The target was a YdhG-like domain-containing protein from Bremerella. Its site was a patch of strands rich in aromatic residues, bordered by a helical segment and loops.

Target sequence: MGNRRPSGVFSPKDLLADFPLSVRDTAQSLRKLVKEAVPDVREKAYPGWRIIGYRQSFYFAFIQPKADHVRLGFQWGTRLPDEEGLLEGEELSHIRYVPFESALDIPVDSITRLVQYASCHK

Starting 74-residue minibinder: EEELDEDELQMMVNALELFPENIIKKLKKKIKKKGESKEEIIDPFFDLLKKEIIPEFNISEKELKKIIKLFFNQ

Backbone model:
């Protein structure tokens, strides 16, 4: 029977296991980037929302794997400076995100700056 | 066992818009037709989420109702 399993312990690895290898690789690269940008960050996977959330003083970012790409989302994205025009999601009330089809597409310095800014600004 | 803290609840409230757009659009249309009563807004939305998507959530019904109330009161 195709019932949803109750969750006990759920990790980012558990979430990503259901996605194609390219999506997993991209998401793992973003996980590393976020942890390096904000060394004290707390990471938690949410099975219902299918996201990996990031919290320091408050939740500021998440990773949302999709079937063929990964979104790095910002909880209070409407408040972020976006001089390079990277943020998408104008239809969303608070969240903005940057989509990535592969780890090679990640502009590491630019994304690191966004992540650091988001971690400090609600 | 532990309830979500207020920061987690707000993250989930913001993330409701990430559900499939057709589901969210249908819910918003139903709520507009029903008017502004709290019971008329929350109960139909909760019933739809219970039927369609709550098995995907690792949260209690109490927490889900709280998230829905916050979403529509923003």

All structures and outcomes were computed by structure prediction, and none was measured. The binder's first helix initially lay across target Y46, W49 and Y59, meeting basic K44 and R55 at one end and the L92–I95 loop at the other. Each trial made three swaps in the template, the best binder design so far, and was compared with it.

Trial 1 combined N14Q, E17F and I59V, giving a poorer predicted binder. Binder N14 had hydrogen-bonded to target Q75, and binder E17 to target S93, while loop position 59 was peripheral. The variant could not be placed reliably, but a phenylalanine side chain cannot replace glutamate's hydrogen bonds, which may have contributed.

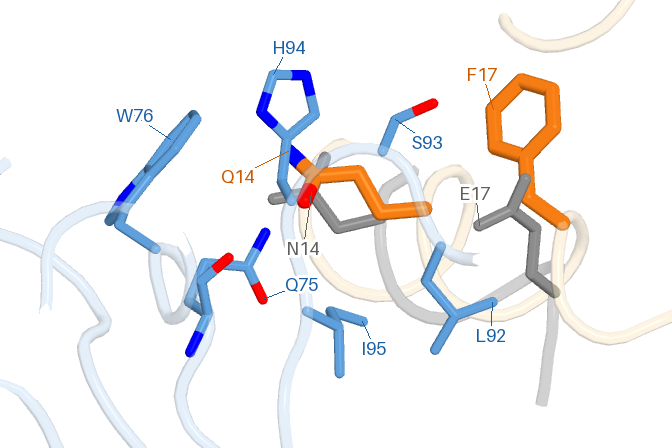
N14Q and E17F are shown near target Q75 and L92–I95, with old side chains gray, new ones orange and target residues blue. These views use one predicted model apiece and draw its polar contacts as dashes; the text counts only contacts that most of the models share.

In trial 2, D7N, N14R and E56K sent computed binding sharply down. Binder D7 had formed a salt bridge with target R55, which neutral asparagine cannot do. No dependable pose emerged, but every swap made the binder more positive, plausibly a poor match for the site's basic residues.

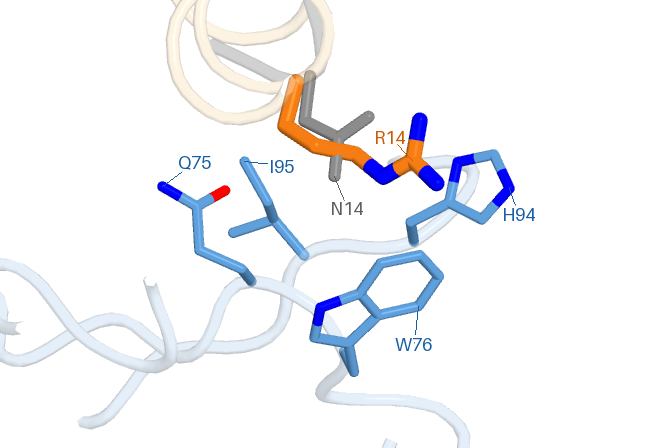
N14R is shown with target Q75, W76, H94 and I95.

Trial 3 introduced D7W, E8M and L16F and was far inferior by the score. It removed the acids paired with target R55 and K44, and enlarged a leucine resting on target W49. Losing both salt bridges was a plausible cause, although the new arrangement was uncertain.

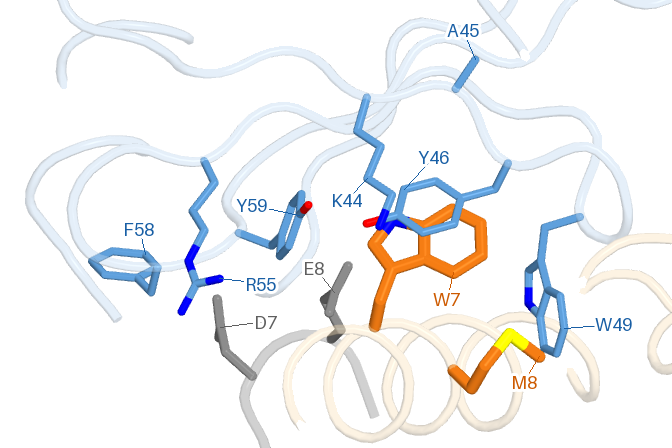
D7W and E8M are overlaid on the template's pose near target K44, Y46, R55 and Y59.

Trial 4, with D7Y, E17I and I67Y, yielded a much poorer predicted binder. Its position on the target was unresolved. The first two swaps removed polar anchors to target R55 and S93, probably a greater disturbance than replacing binder I67, which had only grazed target W49.

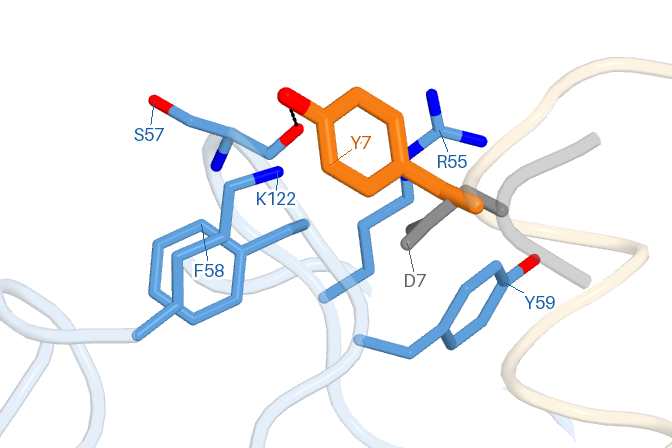
D7Y is shown among target R55, F58, Y59 and K122.

With E8V, M11K and F19V in trial 5, computed binding fell steeply. Binder M11 had lain against target Y46, Y59 and Q75, where a charged lysine would probably be costly to bury. Valine at position 8 also could not pair with target K44. No trustworthy pose was available to check either explanation.

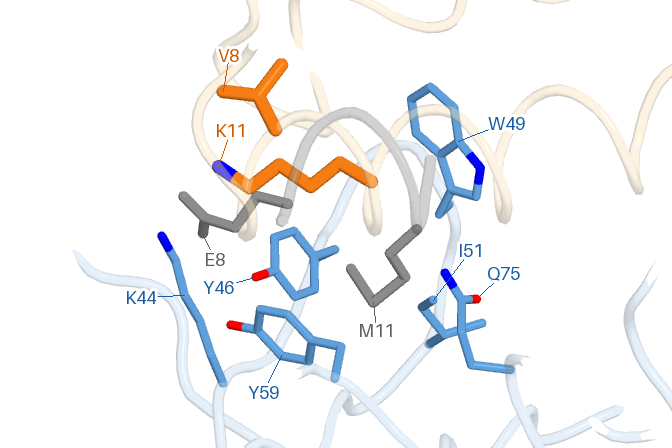
M11K and E8V are overlaid on the template's pose near target K44, Y46, Y59 and Q75.

Trial 6 made E17Q, E56A and I67L, and the variant was expected to be a weaker binder. Of the replaced residues, only E17 had made substantial contacts, with target L92 and S93. Glutamine keeps its size but lacks its charge, hinting that charge mattered, though the new pose was uncertain.

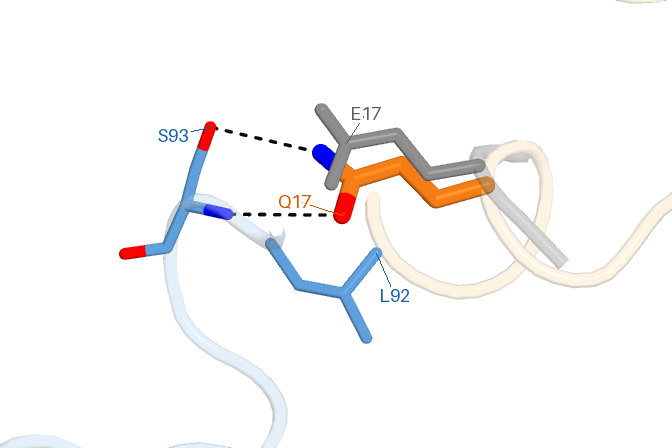
E17Q is shown beside target L92 and S93.

Trial 7 tested Q10Y, M11L and N58A, leaving computed binding about unchanged. Binder L11 kept target Y59 and Q75 and exchanged Y46 for I51, while the other swaps gave up packing against target W76 and P47. A new salt bridge from binder E2 to target K44 may have compensated. The template remained the starting design.

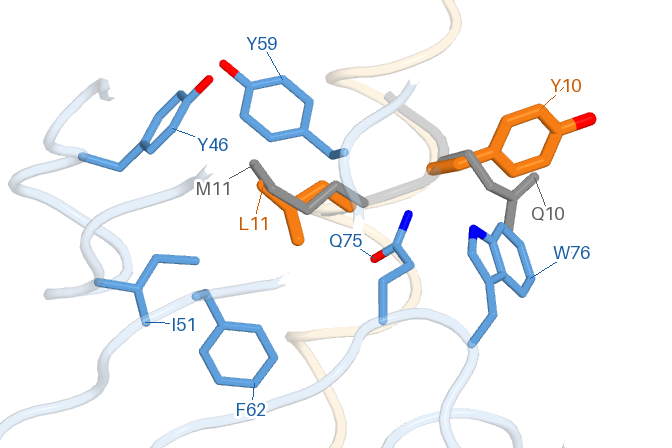
M11L and Q10Y are shown with target I51, Y59, Q75 and W76.

In trial 8, D7A, M11F and N14G were roughly level with the template by the score and were not kept. Binder F11 reached target I51, G53 and F62 on the strands, but A7 lost the salt bridge to target R55 and G14 lost the hydrogen bond to target Q75. Broader packing may have offset these polar losses.

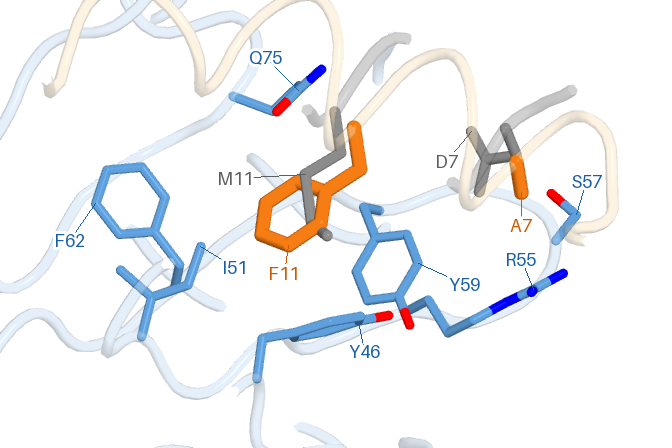
M11F and D7A are shown with target I51, R55, Y59 and F62.

Trial 9 combined M11F, L64M and Q74N, producing a better predicted binder that became the template. Binder F11 kept methionine's partners and added target I51, G53 and F62; glycine's lack of a side chain probably left room for the ring. Binder M64, in the fourth helix, gained contact with target W49, whereas terminal N74 made no lasting contact. Both packing changes could have contributed.

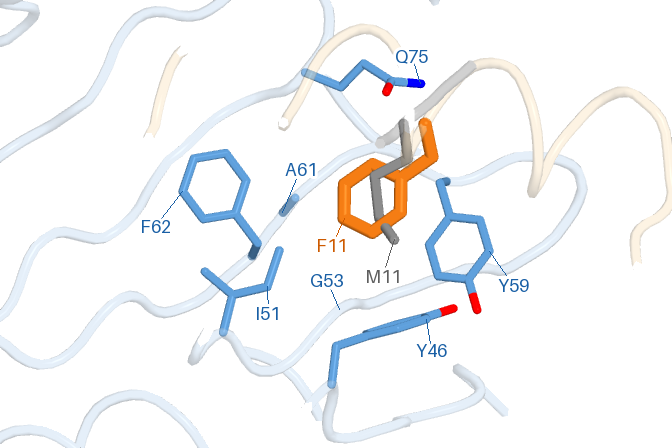
M11F is shown against target Y46, I51, G53, Y59 and F62.

With D7E, F19L and F72L in trial 10, computed binding went up, and all three were carried forward. The longer acid at position 7 stayed against target F58 but left R55 and the Y59 backbone to form a salt bridge with target K122. Binder L19 lost the packing against target G48 and W49, and position 72 stayed outside the interface. Binder N14 and E17 gained hydrogen bonds to target Q75 and the H94 backbone, respectively, so the benefit may have been spread along the helix.

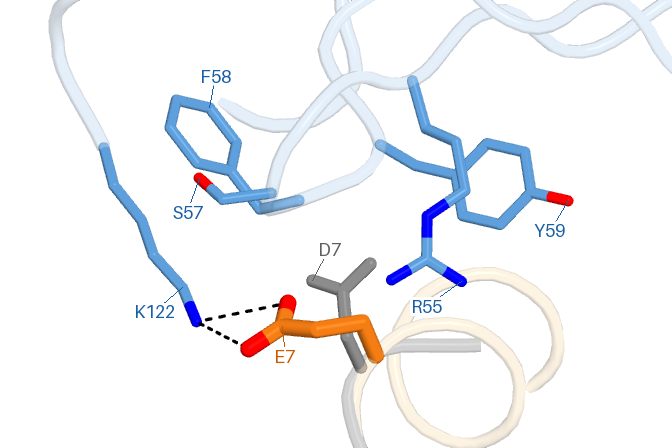
D7E is shown with target R55, F58, Y59 and K122.

Trial 11 introduced E7I, E17D and L18M and was expected to be a much weaker binder. In the template, E17 had hydrogen-bonded to the backbone of target S93, H94 and I95, which the shorter aspartate might not reach. Isoleucine could not pair with target K122, and binder L18 had rested on target F62 and I95. The variant's own contacts could not be established.

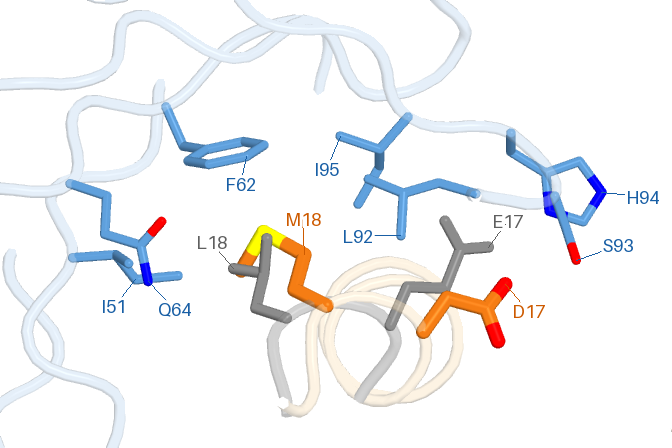
E17D and L18M are shown near target F62 and L92–I95.

Trial 12, comprising M12L, A15I and K32R, was superior by the score and became the template. Binder A15 had contacted only target W49, whereas isoleucine also reached I51 and F62, apparently filling hydrophobic space. Binder L12 retained target Y46 and W49, and R32 lay outside the interface. Binder loop residues F57 and N58 also gained hydrogen bonds to target W49 and G48.

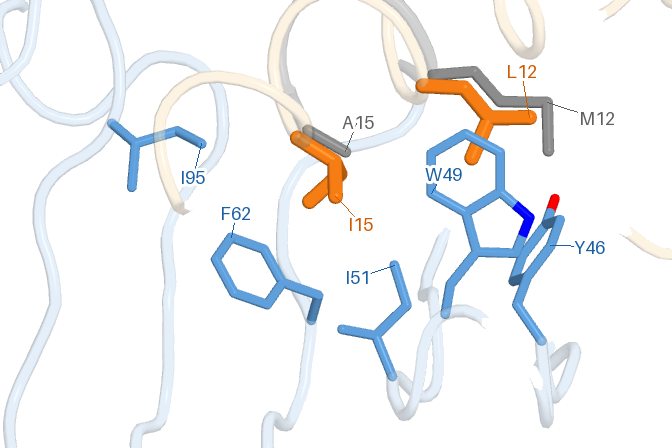
A15I and M12L are shown with target Y46, W49, I51 and F62.

In trial 13, E1S, E3P and I59V gave a better predicted binder and were retained. None of the new residues, all in binder loops, held a steady contact with the target, and I59 had only brushed target W49. The contacts did not explain the gain.

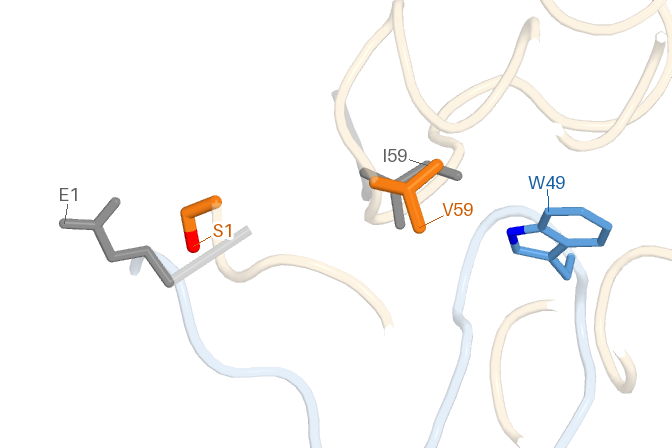
I59V and E1S are shown with target W49.

Trial 14 made F11L, E17A and M64Q, and computed binding dropped markedly. Binder L11 no longer reached target G53 or F62, A17 lost the hydrogen bonds to the target's S93–I95 loop, and binder Q64 left target W49. Leucine at position 11 had been tolerated in trial 7, so the smaller side chain was probably only part of the cause.

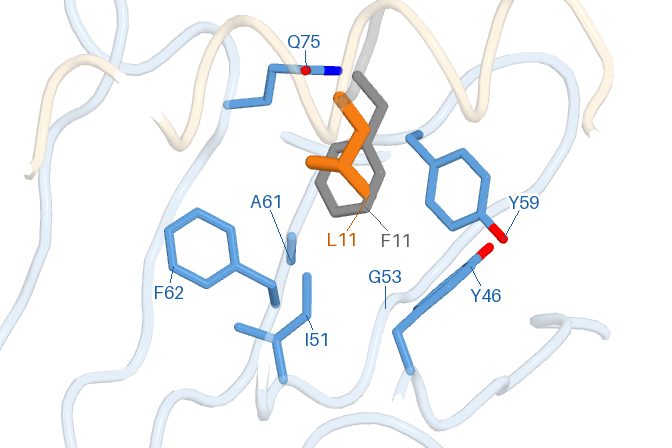
F11L is shown against target I51, G53, Y59, F62 and Q75.

Trial 15 tested N14G, I24V and M64L, which proved far inferior by the score. Binder G14 lost asparagine's contacts with target Q75 and H94, and binder E17 lost its hydrogen bonds to H94. Binder L64 still met target W49, and position 24 stayed off the interface. Glycine may have loosened the helix, a cost possibly masked in trial 8 by the simultaneous arrival of F11.

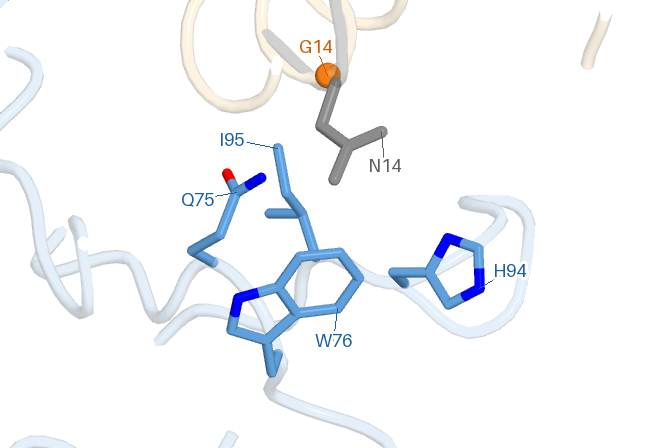
N14G is shown with target Q75, W76, H94 and I95.

In trial 16, E8L, L16S and E17M produced a much poorer predicted binder. Binder L8 still lay against target Y46 and Y59 but lost the K44 salt bridge and the Y46 hydrogen bond. Binder S16 scarcely reached target W49, and M17 lost hold of the target loop. The pose shifted, suggesting that the polar anchors had helped position the helix.

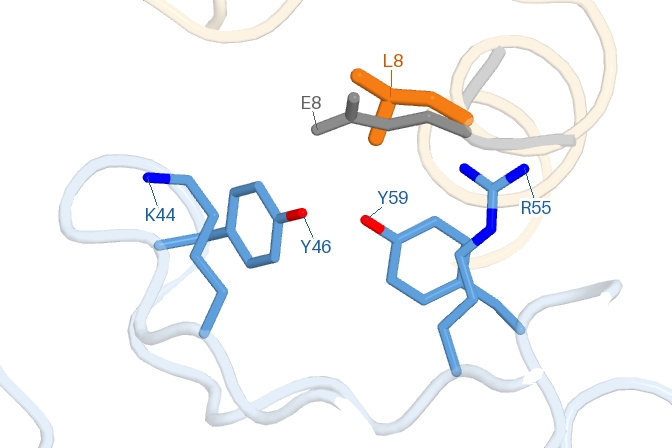
E8L is shown with target K44, Y46, R55 and Y59.

With E8D, L16Y and N58Q in trial 17, computed binding went far down. The shorter acid at position 8 paired with target R55 instead of K44, while binder E7 lost its salt bridge to target K122. Binder Y16 only skimmed target W49, and Q58 made no stable contact. Keeping the charge apparently did not suffice to preserve the polar network.

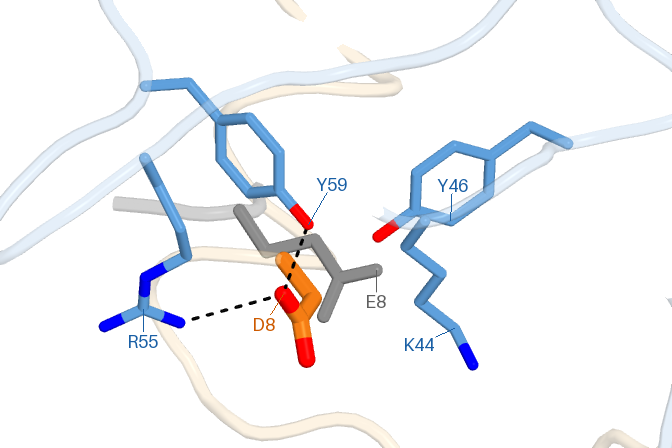
E8D is shown with target K44, Y46, R55 and Y59.

The best design overall came from trial 13 and also carried the swaps of trials 9, 10 and 12. It was expected to be a much stronger binder than the starting design.

Final sequence: SEPLDEEELQFLVNILELLPENIIKKLKKKIRKKGESKEEIIDPFFDLLKKEIIPEFNVSEKEMKKIIKLFLNN

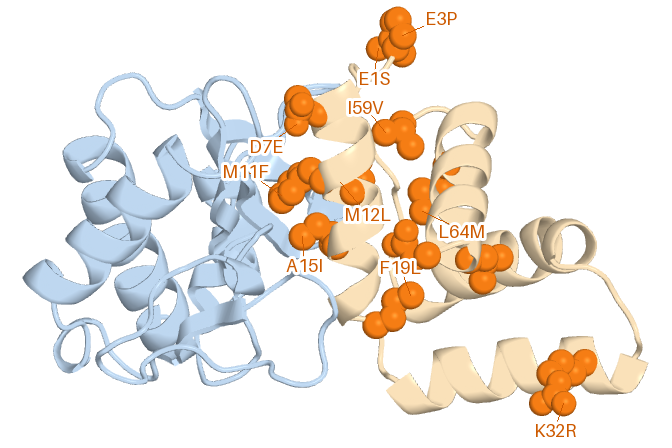
The final complex is shown with the target pale blue, the binder pale orange and side chains that differ from the start as orange spheres.

The predictions favored a binder helix with a hydrophobic center and polar anchors at both ends. At the center, they preferred phenylalanine at position 11, over target I51, G53, Y59 and F62, and isoleucine at 15, against target W49, I51 and F62. Binder L12, L16 and M64 covered target W49, while binder L18 met target F62 and I95. The favored anchors were glutamates at 7 and 8, paired with target K122 and K44, asparagine at 14 for target Q75, and glutamate at 17 for the target's S93–I95 backbone.

Every variant that replaced binder E8 or E17 was a poorer predicted binder, even with aspartate. The predictions also argued against bulky hydrophobic residues at 7, lysine at 11 and replacing N14 or L16. Because swaps always came in groups, these preferences for individual positions remained inferences.